Q: The target is an XkdN-like protein from Brevibacillus: MTDDLLKALLDADKKPEKEVPLKRFGTFRIRALDDQEIEDSQERATFGKTVDQTKKALIMIQKATIEPDWSHPDLLAKYETQDPVKVVEKTLLPGERIKLVSEILDLSGYDIGTAVDQVKN

The starting design is an antibody Fv: VH: QVQLVQSGAEVKKPGSSVKVSCKASGGTSRSGLVSWVRQAPGQGLEYLGWILRTEPKTKYNEKFKGRVTITADKSTSTAYMELSSLRSEDTAVYYCARNSPSSPSSYGFDYWGQGTMVTVSS VL: DVVMTQSPLSLPVTLGQPASISCRSSQSVALSNGDSLLYWFQQRPGQSPRRLIYKASNRASGVPDRFSGSGSGTDFTLKISRVEAEDVGVYYCMQVMHFPFTFGQGTKLEIK

Predicted complex (target, then binder):
């Protein structure tokens, strides 16, 4: 085992963060999701035996976003909801959702092919 | 921090209107949301509605829709609640409430005005 | 409208003893993520309400740690581990999940 690999393992951040630029809004900050959070996103988006992939993506974005605060009271009031997932839905364009989910999955250790399957499936 | 100062007590006759002001001073609020709540003497609290000053947008408790109007003047950091067609049952202390800049929850209610007593008597 | 029911409505307590106040909602006030949008307020005599607890269990800034909240969904509890003289007042639960937002009837805490 190399010294560099050992140092990398000792220094590992369980939930890395990154910035994601969005053309309309500037910079978002996101974090990685763990297995439980991805599974919860799927469970909350499952109706019967069918997974609503759009809703799963919205829940993942809501969970992973450090900045902005999707629960900001002005946003909730603007969209007349108490559900920050609904704020995500009402605020973001479909392409912005895809970009954010792709970055969230990449940060969570998925490759590009796997990230597309998680969103589609 | 943020202080909410309301207009003074009022005595009104049935059928008239009242307009209560709520001015924010001190500190910086990061929310444009102002809520209004009332409390009849010896009774509990009742929610009237809110204004989001930045849109602007309002939402009213259906019980009071048609009689309550909530407005704001952003240049003076003042919100207003007007209640028309007053009845004796409208006798209450009226409060405004806002979020703190660092509130971690929706609709906050961190800061309350001192209250404005409105008495409706013939 | 969501009905919030508090129990008891009157709560005489010996100084230094614990106090417990129940709040029940007629509908769930929980988001799908599990957070319950339930607040607790204290109103001392002659004063405006003061927020004690947000999202069922989180103490607001400056609230002593003898105050704690618990519960989820429809059943909630406010506890004071050791009642002090300054705790006299009326305590309200409030739901902010369903518009219009609604309060419980209040629980008047008194030192006996």

How does it sit on the target?

A: All structures and outcomes here are computed rather than measured. HC and LC mark the binder's heavy and light chains, each numbered sequentially; residues without a chain label are the target's.

The heavy chain covers the helix bearing P73, D74, A77 and K78, while HC K57 and HC K59 form salt bridges with E80 in the following loop. The light chain rests against Q82 and D83 and hydrogen-bonds to R44.

Q: Does HC S31D, in CDR-H1, make this a better binder?

A: No, a far worse one by prediction. The serine hydrogen-bonds to D74, whereas the variant has no reliable pose. Aspartate probably replaces that bond with repulsion between two acids.

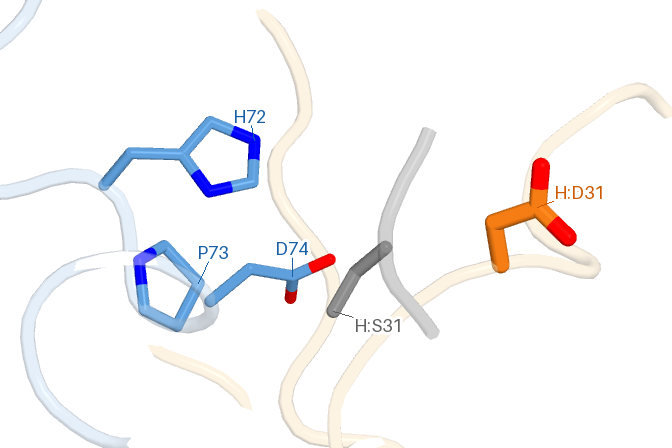
HC S31D is laid onto the earlier pose near H72, P73 and D74, with the old side chain gray, the new one orange and target residues blue. In every panel, a dashed line is a polar contact in that particular model; the discussion ignores those that don't recur across predictions.

Q: Does binding get worse or better with HC L33D, in the same loop?

A: Far worse, the predictions say. Leucine grazes P73, D74 and A77, and with aspartate the binder cannot be placed confidently. A negative charge near D74 may again be responsible.

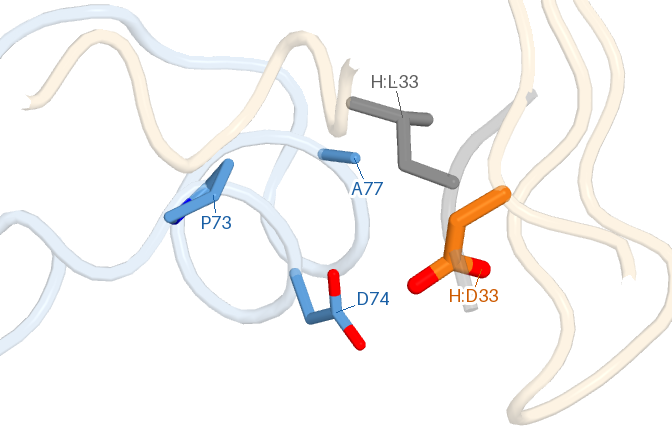
HC L33D is laid onto the earlier pose beside P73, D74 and A77.

Q: Does HC L33Y improve binding, or is it a liability?

A: It's a predicted liability, though less severe than aspartate. Leucine's light contact with the helix gives way to an uncertain pose. The spot may suit a nonpolar side chain smaller than tyrosine.

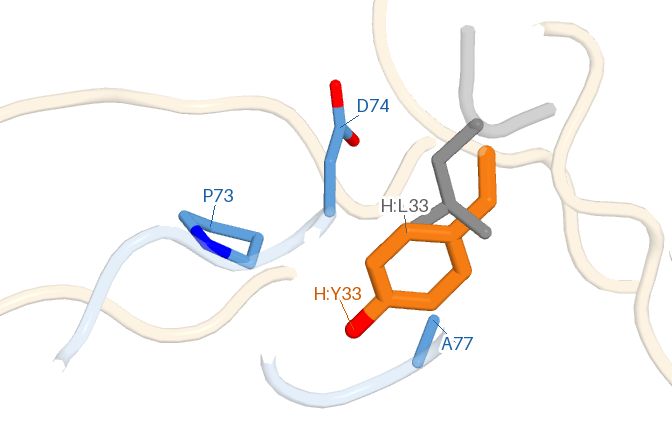
HC L33Y is shown with P73, D74 and A77.

Q: Does HC S106F, in CDR-H3, make a better binder?

A: No, it's predicted to be about the same. Serine skims S71 and P73, while phenylalanine lies against S71 and L76. The added packing brings no clear benefit, so the starting design stays.

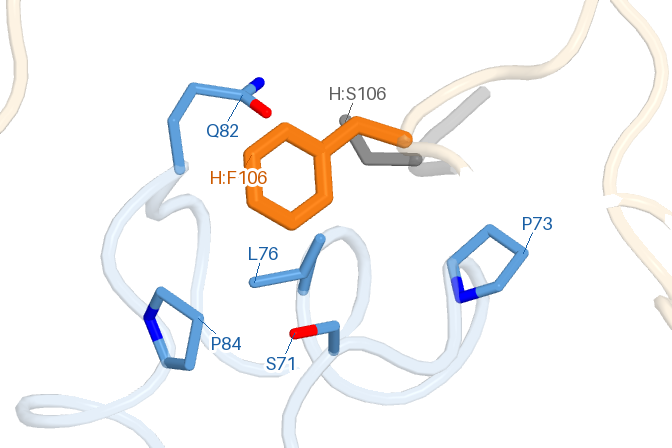
HC S106F is shown with S71, P73 and L76.

Q: Is binding worse or better with LC L31Y, in CDR-L1?

A: Far worse, as modelled. Leucine sits against Q82 and D83, and the tyrosine variant finds no dependable pose. Its ring may be too bulky beside this target loop.

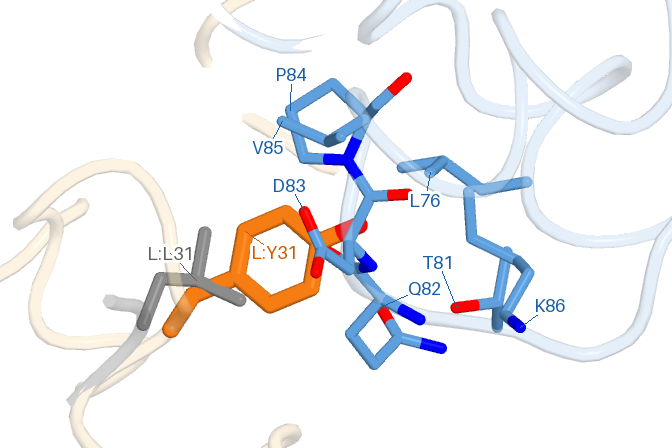
LC L31Y is laid onto the earlier pose near Q82, D83 and P84.

Q: Does HC G32N, in CDR-H1, help binding or hinder it?

A: It's predicted to help. Asparagine keeps glycine's backbone hydrogen bond to D74 and adds one from its side chain, a neutral donor well suited to a carboxylate. That apparently outweighs losing the salt bridge between HC E55 and K78. This becomes the best design so far, on which the next swap builds.

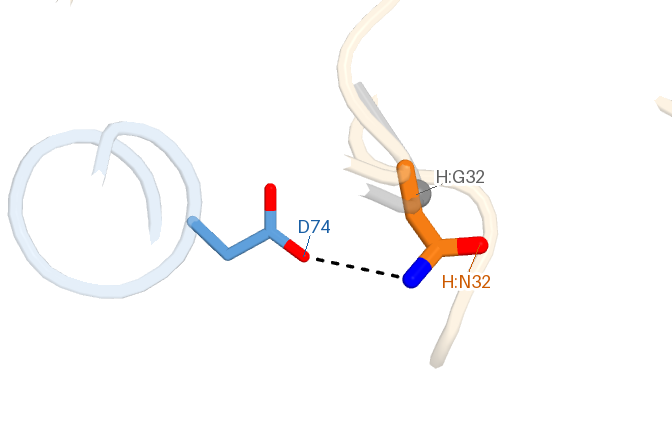
HC G32N is shown with D74.

Q: Does LC M97K, in CDR-L3, make that design a better binder?

A: No, it's expected to be far worse. Either side chain only brushes Q82. Elsewhere, LC S32 gains a hydrogen bond to D83, but E80 loses its packing with HC K57 and its salt bridge with HC K59. The damage may therefore be indirect, through a loosened hold on E80.

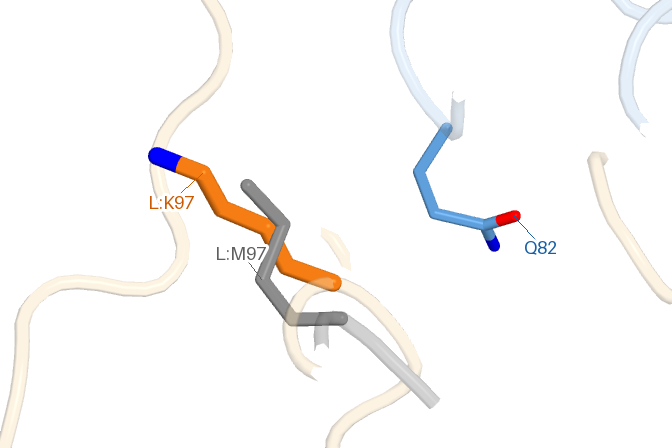
LC M97K is shown with Q82.

Q: Does binding get worse or better with HC S31N?

A: Worse, by prediction. Serine's hydrogen bond to D74 gives way to glancing contact with H72 and D74, and the HC R30 backbone loses its bond to H72. Since both aspartate and neutral asparagine do worse, serine's short reach and hydroxyl probably matter, beyond any effect of charge.

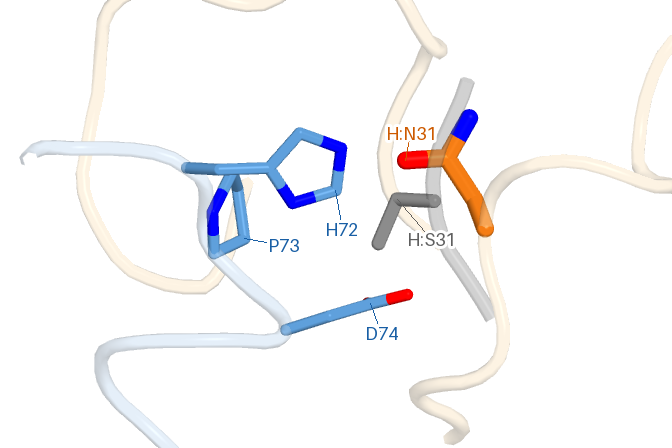
HC S31N is shown with H72, P73 and D74.

Q: Is HC W50E, in CDR-H2, an improvement or a liability?

A: A large predicted liability. Tryptophan covers A77, and with glutamate no trustworthy pose emerges. A charged group is presumably a poor substitute for a broad ring over alanine's methyl group.

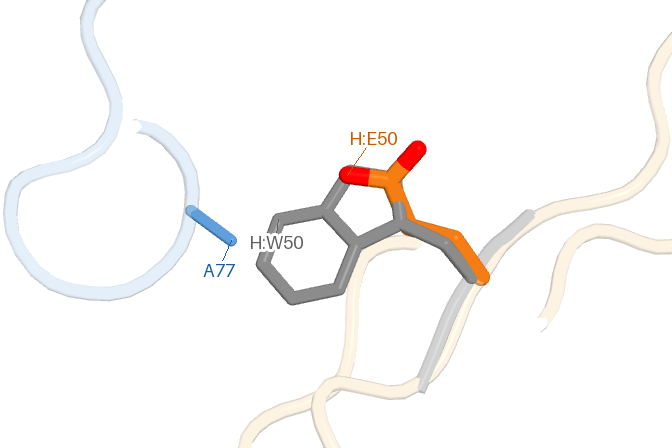
HC W50E is laid onto the earlier pose beside A77.

Q: Does HC Y107L, in CDR-H3, make a better binder?

A: No, predicted binding hardly differs, and tyrosine stays. Tyrosine presses against L76 and Q82, whereas leucine keeps no consistent contact. The contacts don't explain why that loss costs so little.

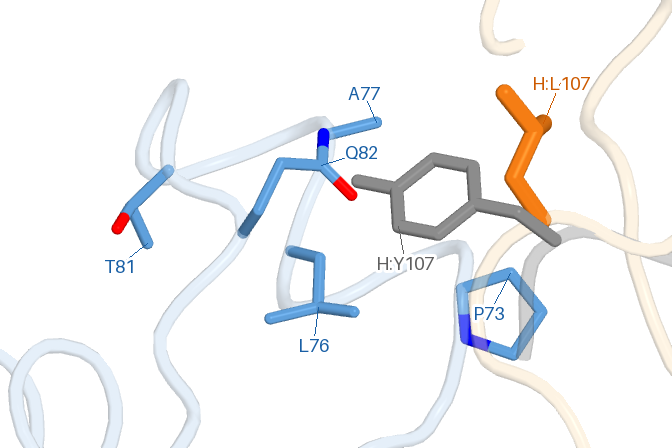
HC Y107L is shown with P73, L76, A77 and Q82.

Q: Is binding worse or better with HC Y107F?

A: Better, as computed. Phenylalanine retains L76 and Q82 and also reaches P73 and A77. LC F101 now meets Q82, although HC N32 loses its side-chain bond to D74. Shedding the hydroxyl probably lets the ring settle onto the helix's nonpolar face. The swap joins HC G32N in the best design so far.

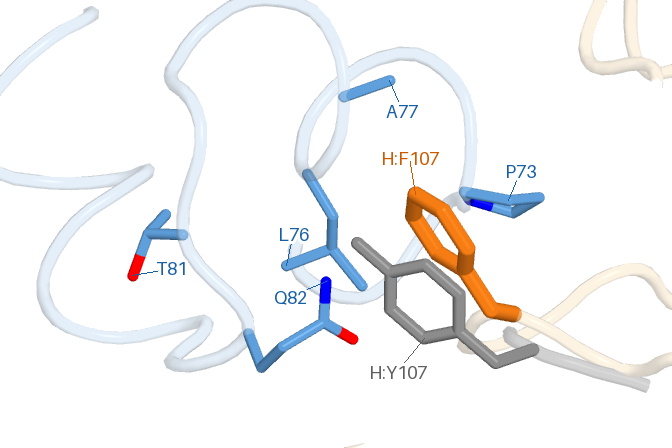
HC Y107F is shown with P73, L76, A77 and Q82.

Q: Does LC V96T, in CDR-L3, improve binding, or is it a liability?

A: It's a predicted liability. Both residues make only faint contact with Q82, which gains packing from LC L31 but loses it from LC F101. Exchanging a methyl for a hydroxyl may disturb how these neighbours fit.

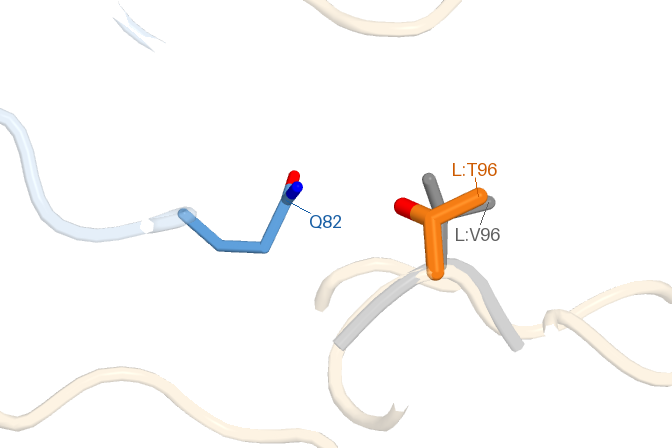
LC V96T is shown with Q82.

Q: Does HC S106G make a better binder?

A: No, it's modelled as much the same, and isn't kept. In the best design so far, HC S106 hydrogen-bonds to S71 backbone to backbone, which glycine does too without a side chain.

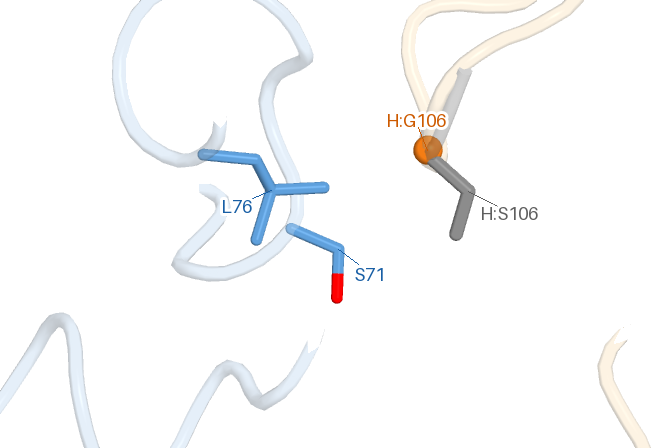
HC S106G is shown with S71 and L76.

Q: Does binding get worse or better with LC L31T?

A: Better, the predictions say. Leucine at this stage rests on D83, while threonine meets both D83 and P84. LC S32 trades its hydrogen bond to R44 for backbone and side-chain bonds to D83, and HC N32 regains its side-chain bond to D74. A smaller residue may let the loops draw closer, consistent with tyrosine's result here. The swap is carried forward.

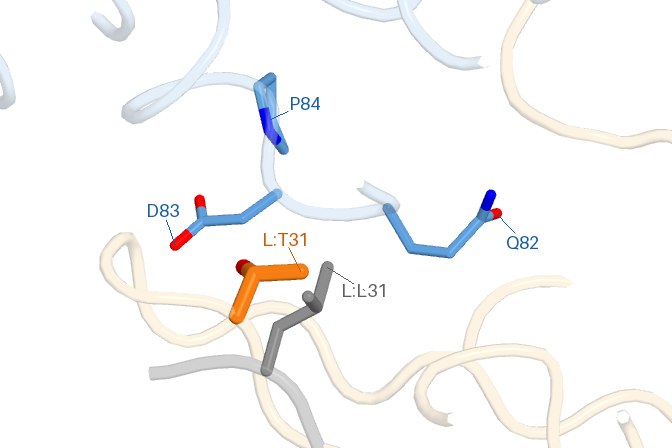
LC L31T is shown with Q82, D83 and P84.

Q: Does HC S106D help binding or hinder it?

A: Neither; it's predicted to be about neutral, so serine stays. The main-chain bond to S71 persists with aspartate. Together with phenylalanine and glycine, this suggests the side chain matters little here.

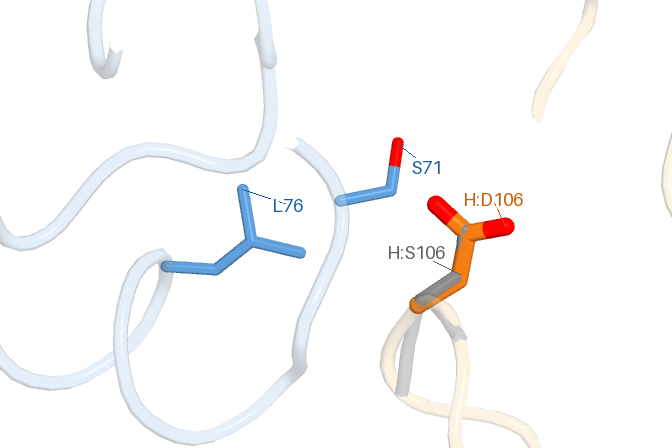
HC S106D is shown with S71 and L76.

Q: Which design is best overall?

A: The one combining HC G32N/Y107F with LC L31T. It is predicted to bind far better than the start, and its interface is modelled with confidence.

Its sequence is: VH: QVQLVQSGAEVKKPGSSVKVSCKASGGTSRSNLVSWVRQAPGQGLEYLGWILRTEPKTKYNEKFKGRVTITADKSTSTAYMELSSLRSEDTAVYYCARNSPSSPSSFGFDYWGQGTMVTVSS VL: DVVMTQSPLSLPVTLGQPASISCRSSQSVATSNGDSLLYWFQQRPGQSPRRLIYKASNRASGVPDRFSGSGSGTDFTLKISRVEAEDVGVYYCMQVMHFPFTFGQGTKLEIK

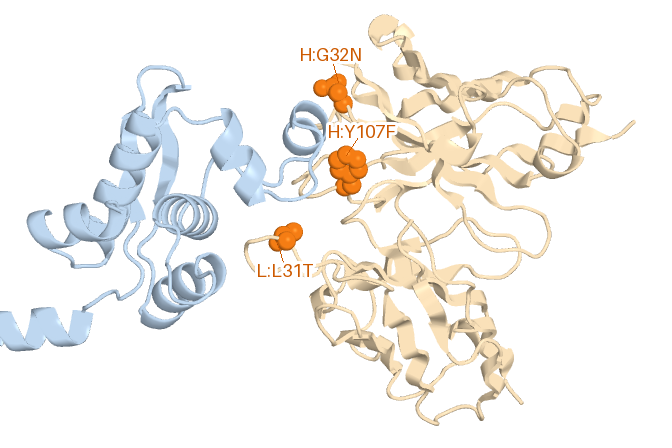
The whole final complex shows the target in pale blue, the binder in pale orange and the side chains that differ from the start as orange spheres.

Q: What does this target want from a binder?

A: The predictions favor neutral hydrogen-bond donors at D74, specifically HC S31 and HC N32. They favor nonpolar cover for P73, L76 and A77, supplied by HC L33, HC W50, HC L52 and HC F107. Along the next loop, they favor positive charges at E80 from HC K57 and HC K59, packing on Q82 from LC L37 and LC F101, and the small polar pair LC T31 and LC S32 at D83. HC position 106 bonds through its backbone and tolerates varied side chains.

The things to avoid are acids near D74 or in place of HC W50, tyrosine at HC 33 or LC 31, asparagine at HC 31, and added polarity or charge at LC V96 and LC M97, even though those two scarcely reach the target.